# A nanobody against a RelE/ParE family toxin

The binder covered a mixed surface of helices, strands and loops on a type II toxin-antitoxin system RelE/ParE family toxin from Alphaproteobacteria. Acidic and hydrophobic helical side chains lay there alongside a strand near the N-terminus.

Target sequence: MAEYRLSAQAEAQIDKILDWSQEKFGDLARERCAALLVAAMEDVAEDPEQKSVSWKRTAFGSIGAYHISHSRRRVPDPPGPGGDPRHFLVFRIGHEGIVDILGFIHERMLFGRALGRIVSENRGDT

Starting nanobody (VHH, 118 residues): EVQLQESGGGLVQAGGSLRLSCAASGSISRLYRMGWYRQAPGKQREVVAVIRRWLPPEYVDSVKGRFTISRDNAKNTVYLQMNSLKPEDTAVYYCNVESRSLSGFEEWGKGTLVTVSS

Structure prediction before any mutation:
Amino acid sequence: MAEYRLSAQAEAQIDKILDWSQEKFGDLARERCAALLVAAMEDVAEDPEQKSVSWKRTAFGSIGAYHISHSRRRVPDPPGPGGDPRHFLVFRIGHEGIVDILGFIHERMLFGRALGRIVSENRGDT
Amino acid sequence: EVQLQESGGGLVQAGGSLRLSCAASGSISRLYRMGWYRQAPGKQREVVAVIRRWLPPEYVDSVKGRFTISRDNAKNTVYLQMNSLKPEDTAVYYCNVESRSLSGFEEWGKGTLVTVSS
Repeated sequence: MAEYRLSAQAEAQIDKILDWSQEKFGDLARERCAALLVAAMEDVAEDPEQKSVSWKRTAFGSIGAYHISHSRRRVPDPPGPGGDPRHFLVFRIGHEGIVDILGFIHERMLFGRALGRIVSENRGDT
Repeated sequence: EVQLQESGGGLVQAGGSLRLSCAASGSISRLYRMGWYRQAPGKQREVVAVIRRWLPPEYVDSVKGRFTISRDNAKNTVYLQMNSLKPEDTAVYYCNVESRSLSGFEEWGKGTLVTVSS
């Protein structure tokens, strides 16, 4: 599997998404959600230039956005309705060509504003 | 980074059980991957059991149903419960951890010998 790294912010957001999924939909939903998030990170690491990635230029470089639903075929069907997270995975191509996962943006957020916050909070991380 | 200390190896009769422990010098709660590997004399090191953060454990086929990997974050320790041991389980068992933070690291333990007699 292609290697990727996680910012501290991305790790914390994954924990929060999974805690929410477990609280709302139970343990099986959490397990499926985790599989989807990991599959999405693996898929962007394997092919960061894939068609499903939307690239944006920022003051801090090019940033990729990938809706995690593009990876749903790699995981089991959800145990019930409303169990899937609805987020864009946000990443950059970092040092030595290794993908850095910077964070997650819920699809209902104002994307540009949320992206700016994520990029700003990760500029000290290399 | 963390330092790893394995314990719990030894000599056991076939059909018996052992519990291996891998104590870490620091927090394991945010580590990306923790696992047990083994190397028998004259053979390549092979994966035995792995926990990736957020995912359920994975096992090599030859130990499924007999071995259980687990972790205790409060004690910063990873365990391998080995039941129904067979002579072919004889090996040096190694603990390994990986962080995938942006300044990530990988560490190996020194290994602990498990000998299963017929």

All structures and binding outcomes here were computed, not measured. Numbering runs sequentially along each chain rather than following an antibody scheme. At each step, a script made swaps in the parent sequence, meaning the best design so far.

## 1. R30K, Y32R, R53A

In the binder, Arg30 grazed target Glu11, Tyr32 packed against and hydrogen-bonded to target Tyr4, and Arg53 formed salt bridges with target Glu11 and Asp15. The swaps were predicted to be very harmful, leaving no reliable pose. Losing both an aromatic contact and the charge pairing may have been responsible.

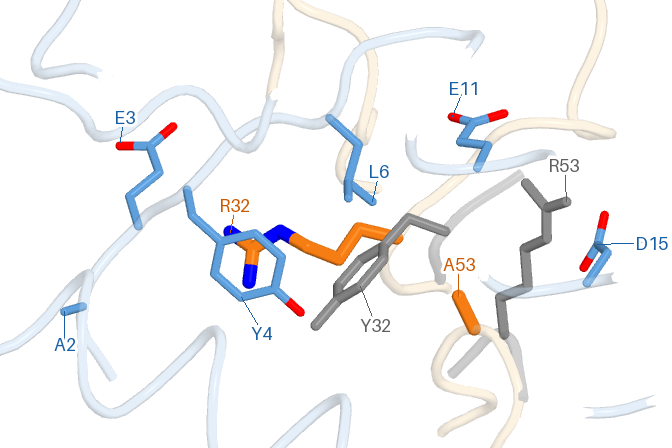
Y32R and R53A near target Tyr4, Glu11 and Asp15, with old side chains gray, new ones orange and target residues blue. Each close-up shows one of several predicted models, with close polar atoms joined by dashes; a bond that most other predictions lack is treated as absent in the text.

## 2. R53H, L55F, S101L

Besides Arg53, this step changed binder Leu55, which rested on target Ala34 and Val38, and Ser101, which brushed target Arg5, Leu6 and Glu11. The set was predicted to be strongly deleterious. It could not be placed confidently, though short, mostly uncharged histidine seemed a poor partner for two carboxylates.

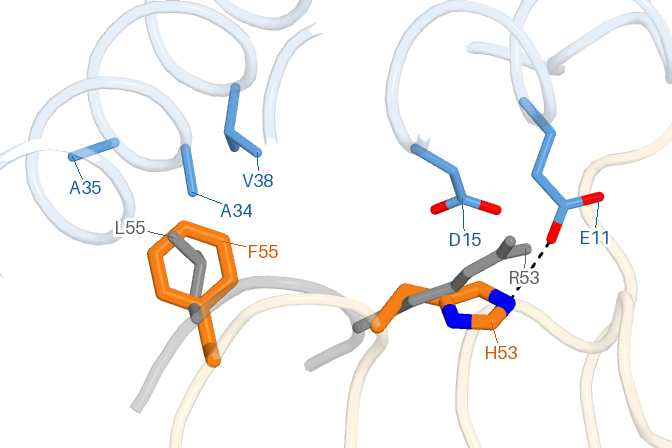
L55F and R53H near target Glu11, Asp15, Ala34 and Val38.

## 3. R53D, R100P, L102R

Binder Arg53 paired with the acidic helix, Arg100 made a backbone-to-backbone hydrogen bond with target Leu6, and Leu102 packed on target Arg5, Leu6, Ser7 and Asp100. Replacing them was predicted to be severely harmful, with no trustworthy pose. Aspartate may have repelled the acids, and proline has no backbone NH to donate.

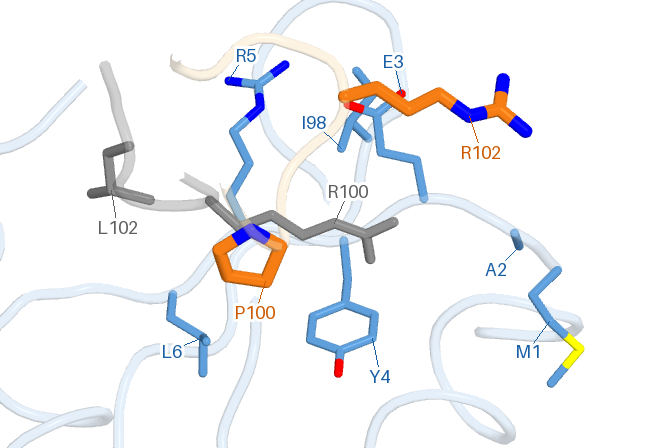
L102R and R100P, overlaid on the parent's pose, near target Tyr4, Arg5 and Leu6.

## 4. L55N

Binder Leu55 lay against target Ala34 and Val38. This lone swap was predicted to be harmful. Asparagine only skimmed Val38, and the binder lost Tyr32's packing on target Tyr4 and Arg52's salt bridge to target Glu42. A polar amide probably suited this nonpolar patch poorly.

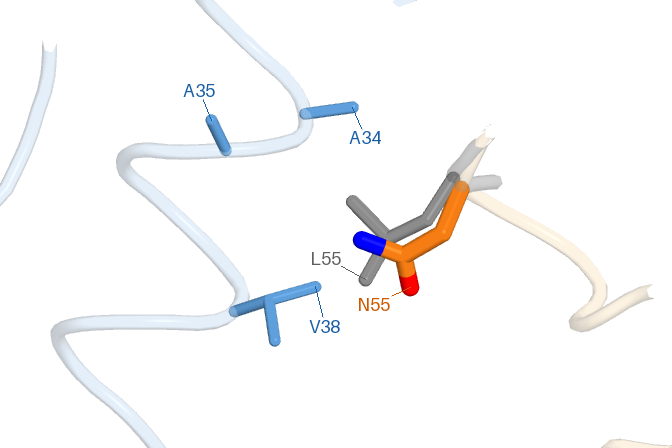
L55N beside target Ala34, Ala35 and Val38.

## 5. L102F

In CDR3, binder Leu102 sat against target Arg5, Leu6, Ser7 and Asp100. Phenylalanine was predicted to be beneficial and entered the parent sequence. It kept those contacts, reached target Asp125 and gained a backbone hydrogen bond to Arg5. The broad ring likely covered the site more fully.

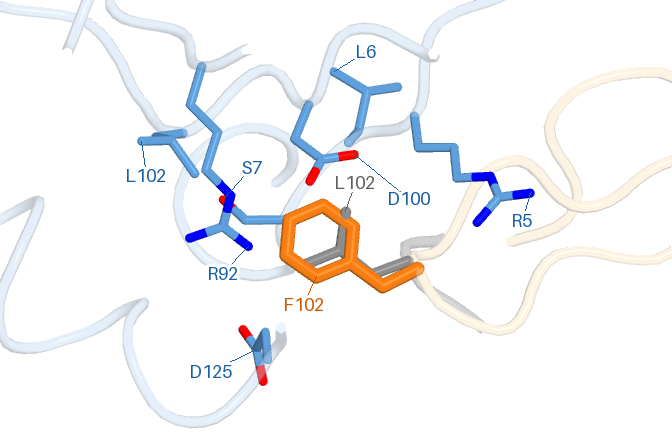
L102F among target Arg5, Leu6, Ser7, Asp100 and Asp125.

## 6. R30K, Y32F, R52H

Binder Arg30 had lightly touched target Glu11, Tyr32 had packed and hydrogen-bonded on target Tyr4, and Arg52 had bridged to target Glu42. Together the swaps were predicted to be helpful, and all were carried forward. Phe32 still packed on Tyr4, while Lys30 and His52 made no lasting contact. The lost polar contacts appeared dispensable, but the gain remained unexplained.

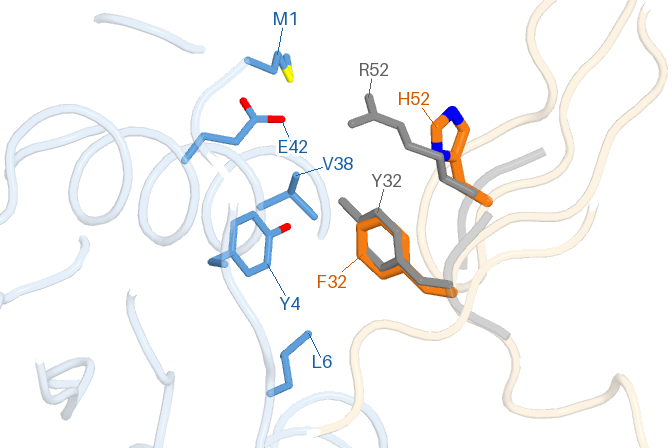
Y32F and R52H near target Tyr4, Val38 and Glu42.

## 7. F32S, R53L, S101N

The binder's Phe32 leaned on target Tyr4, its Arg53 bridged target Glu11 and Asp15, and its Ser101 grazed target Arg5, Leu6 and Glu11. This combination was predicted to be highly deleterious. Ser32 and Leu53 fell out of contact, and Asn101 stayed marginal. New contacts, from binder Lys30 to Asp15 and binder Arg100 to Tyr4, apparently could not compensate.

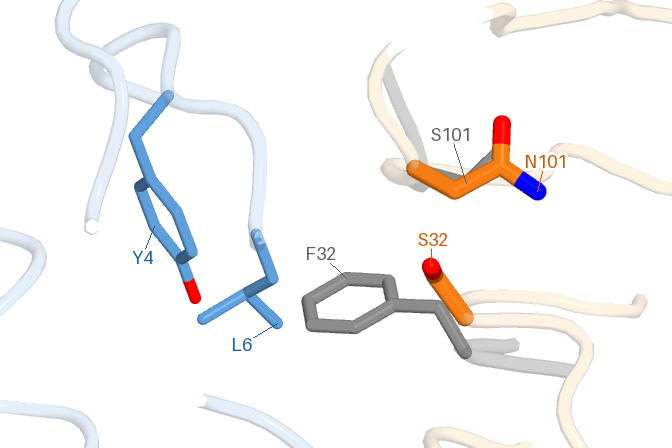
S101N and F32S near target Tyr4 and Leu6.

## 8. M34L

Binder Met34, in CDR1, had no stable contact with the target. The swap was predicted to be neutral and was not kept. Leucine made no contact either, as might be expected of a conservative change away from the interface.

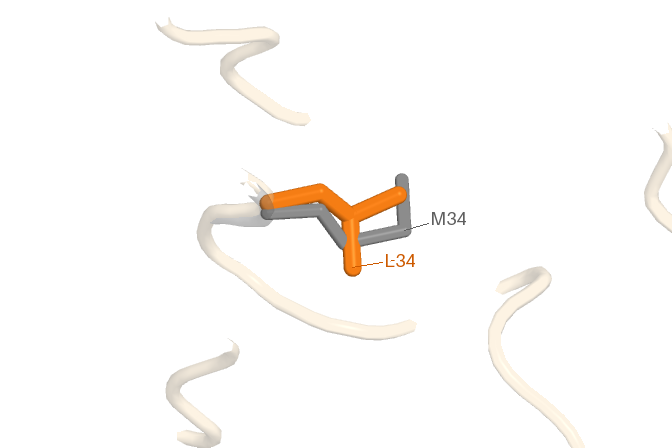
M34L, with no target residue close enough to draw.

## 9. R33K, M34L, S103D

None of binder Arg33, Met34 and Ser103 touched the target consistently. Changing them was predicted to be harmless but no improvement, so the parent sequence stood. The replacements also stayed clear, which probably explained why an added negative charge was tolerated.

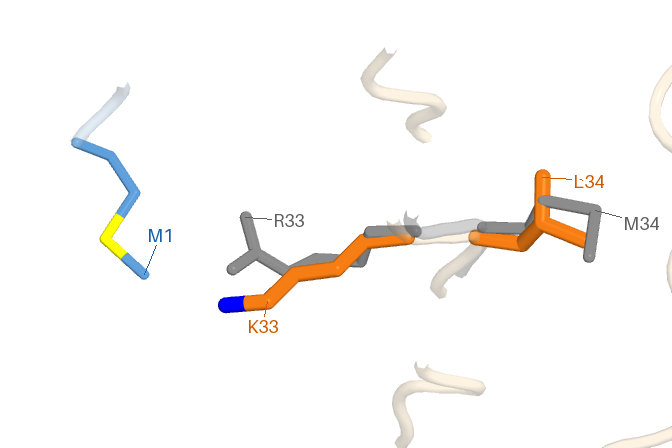
R33K and M34L, with target Met1 nearby.

## 10. R53Q, L55F, R100K

Binder Arg53 held the acidic pair, Leu55 covered target Ala34 and Val38, and Arg100 bonded to the backbone of target Leu6. The step was predicted to be deleterious. Gln53 merely brushed target Glu11, although Phe55 added target Ala35, and Lys100 kept the backbone bond and packed on target Tyr4.

Binder Trp54 traded its packing on Leu6 and Glu11 for Val38, and binder Phe32 lost its packing on Tyr4. The missing salt bridges were a plausible cause, as was a shift around the bulkier Phe55.

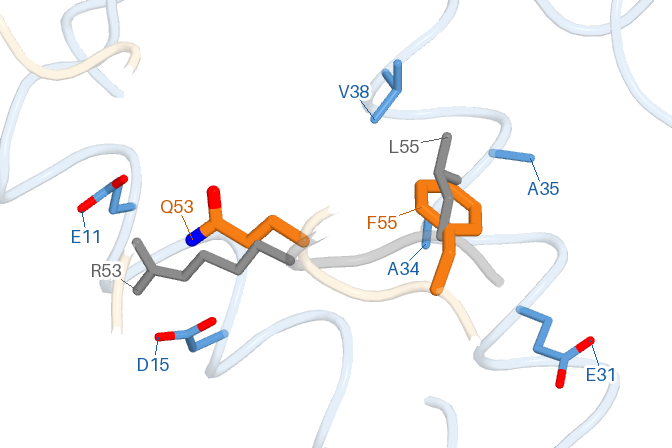
L55F and R53Q near target Glu11, Asp15, Ala34, Ala35 and Val38.

## 11. R53K, R100E, F102I

These swaps replaced the binder's salt-bridging Arg53, its backbone-bonded Arg100, and Phe102, which spanned target Arg5 through Ser7, Asp100 and Asp125. They were predicted to be very harmful, and no dependable pose emerged. Keeping a positive charge at 53 was not enough here, but the other swaps could have caused the drop.

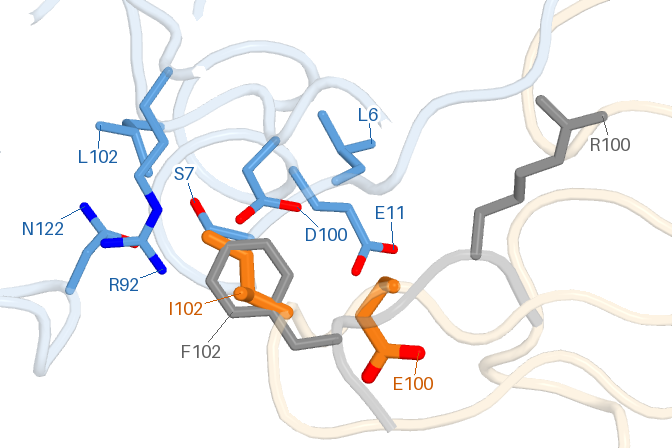
F102I and R100E near target Leu6, Ser7, Glu11 and Asp100.

## 12. M34L, P57T, E58K

Binder Met34, Pro57 and Glu58 all lacked steady target contacts. The trio was predicted to be beneficial and joined the parent sequence. The new residues also stood clear, but binder Arg53 gained packing on target Glu11, and binder Arg100 on target Tyr4. Since M34L alone had been neutral, the CDR2 swaps may have helped indirectly, through loop shape or charge.

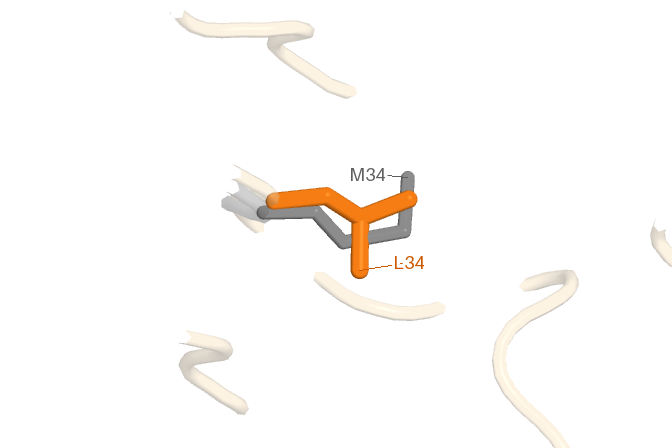
M34L, shown without target residues because none lay close enough.

## 13. R53I, L55I, P56E

In CDR2, binder Arg53 engaged target Glu11 and Asp15, Leu55 met target Ala34 and Val38, and Pro56 packed on target Glu31. The result was predicted to be harmful. Ile55 preserved its packing and binder Trp54 reached target Met41, but Ile53 lost contact and Glu56 sat near the like charge of Glu31. Poorer electrostatics seemed the likeliest reason.

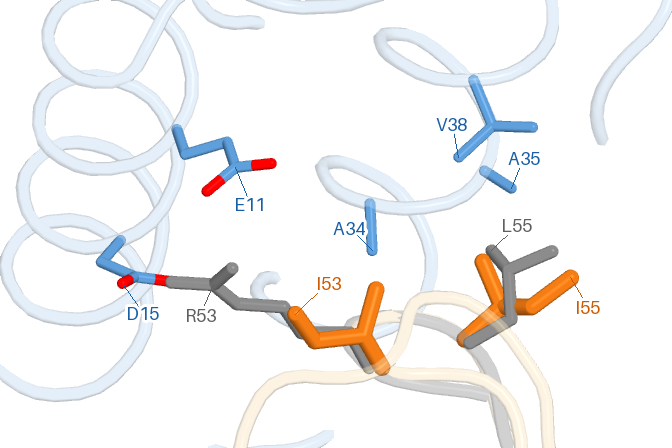
L55I and R53I near target Glu11, Asp15, Ala34 and Val38.

## 14. R100K

Binder Arg100 packed on target Tyr4 and bonded to the backbone of target Leu6. Lysine was predicted to be neutral and was not adopted. It retained both interactions, though binder Phe32 lost its packing on Tyr4. A similarly long, positive side chain apparently sufficed.

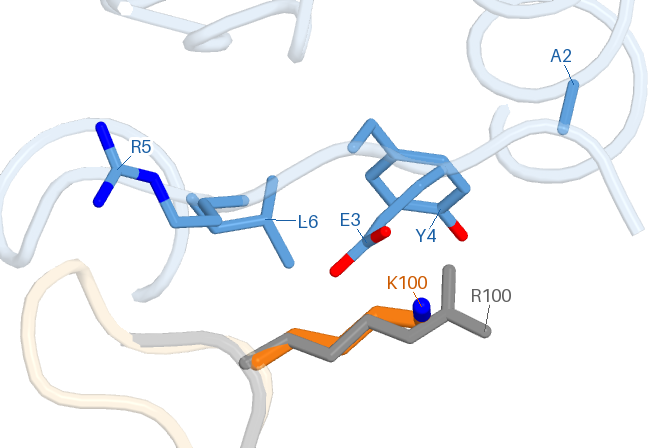
R100K beside target Tyr4, Arg5 and Leu6.

## 15. S101A

Binder Ser101 made only glancing contact with target Arg5 and Leu6. Removing its hydroxyl was predicted to be harmless, without gain, so serine stayed. Alanine grazed the same residues and target Glu11, suggesting that the hydroxyl contributed little.

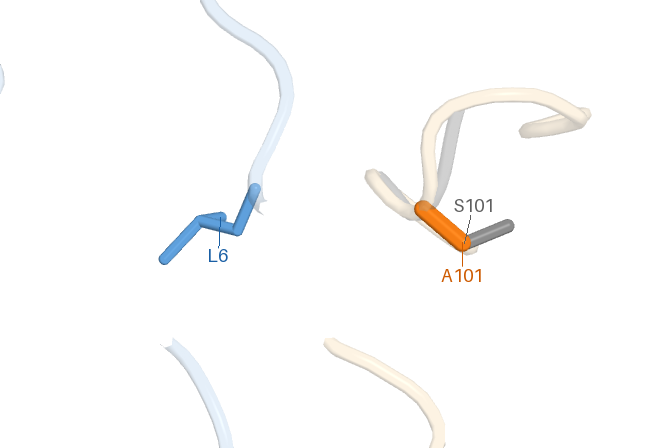
S101A next to target Leu6.

## 16. R53D, R100K, F102H

Binder Arg53 faced the acidic pair, while Arg100 and Phe102 lay along the target's N-terminal strand. The swaps were predicted to be strongly deleterious and gave no credible pose. With R100K neutral alone, suspicion fell on the charge reversal at 53, the smaller polar ring at 102, or both.

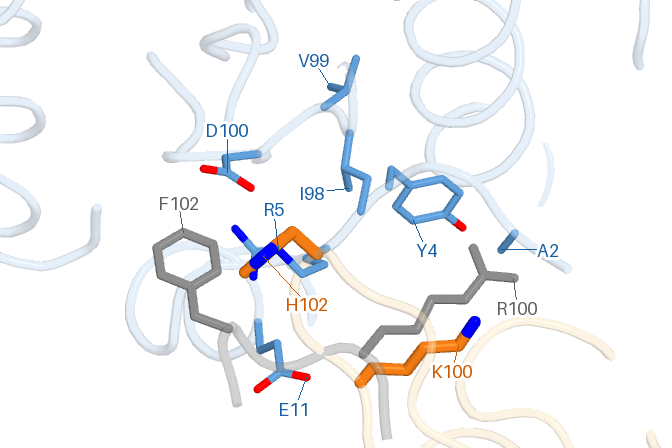
F102H and R100K, overlaid on the parent's pose, near target Tyr4, Arg5 and Asp100.

## 17. F32I, E98M, R100E

Binder Phe32 and Arg100 both packed on target Tyr4, Arg100 also bonded to target Leu6, and Glu98 had no steady partner. This set was predicted to be severely harmful. Ile32 only grazed Leu6, Met98 stayed clear, and binder Arg53 lost its packing on target Glu11.

Glu100 kept its predecessor's contacts, and binder Phe102 gained a backbone bond to Leu6. The lost ring at 32 or reversed charge at 100 may have outweighed that gain.

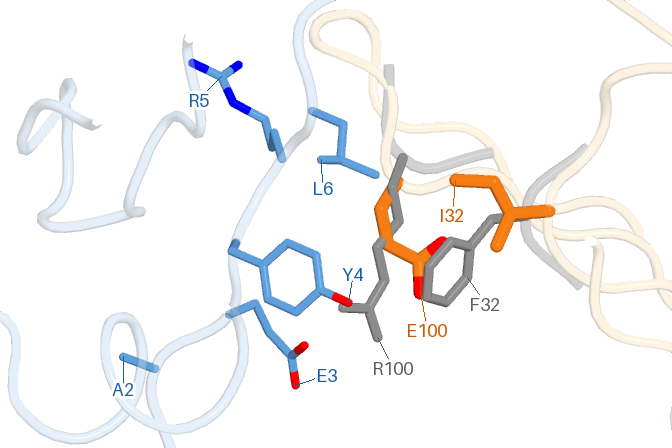
R100E and F32I near target Glu3, Tyr4 and Leu6.

## 18. L55S, F102Y, E106S

Binder Leu55 covered target Ala34 and Val38, Phe102 occupied its site beside target Arg5, and Glu106 made no lasting contact. The changes were predicted to be highly deleterious. Ser55 just reached Val38, and Tyr102 kept its packing but lost the backbone bond to Arg5.

Binder Arg53, Pro56 and Arg100 also lost packing, though Arg100 gained a hydrogen bond to target Tyr4's backbone. A polar residue at 55 probably contributed, echoing L55N.

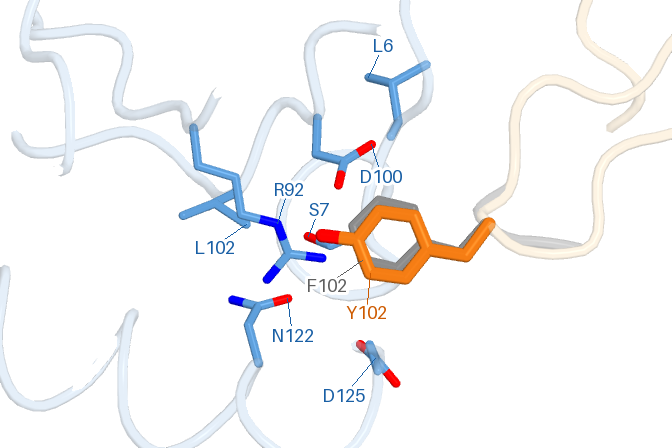
F102Y among target Leu6, Ser7, Asp100 and Asp125.

## The final design and what the target wants

The best design came from step 12 and carried R30K, Y32F, M34L, R52H, P57T, E58K and L102F. It was predicted to be far better than the start, with a confidently modelled interface.

Final sequence: EVQLQESGGGLVQAGGSLRLSCAASGSISKLFRLGWYRQAPGKQREVVAVIHRWLPTKYVDSVKGRFTISRDNAKNTVYLQMNSLKPEDTAVYYCNVESRSFSGFEEWGKGTLVTVSS

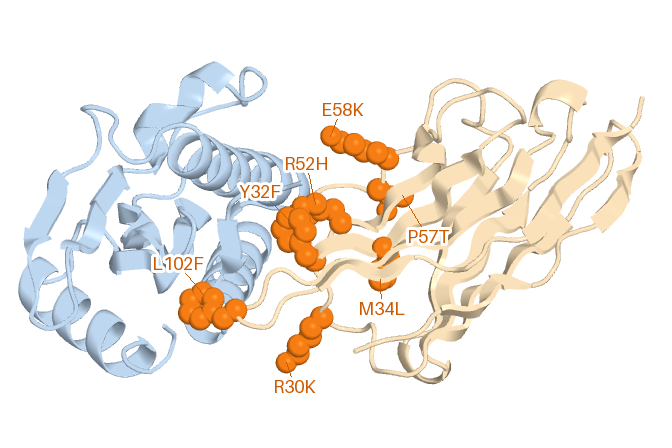
The whole final complex, with the target pale blue, the binder pale orange and side chains that differ from the start as orange spheres.

In CDR2, the predictions favored arginine at binder position 53, facing target Glu11 and Asp15. Every variant lacking it fared worse, although each carried other swaps. Binder Trp54, never varied, packed on target Leu6, Glu11, Ile14 and Leu18 and hydrogen-bonded to Asp15. Position 55 suited a hydrophobic residue such as leucine over target Ala34 and Val38, while binder Pro56 rested on target Glu31.

Along the target's N-terminal strand, they favored an aromatic ring at binder position 32 against Tyr4, and arginine or lysine at 100 with its backbone bonded to Leu6. Phenylalanine at 102 gave the only gain traced to a single swap.

The predictions argued against polar residues at binder position 55. More tentatively, because the swaps came in groups, they disfavored acids at 53, 56 and 100, proline at 100, and giving up the rings at 32 and 102.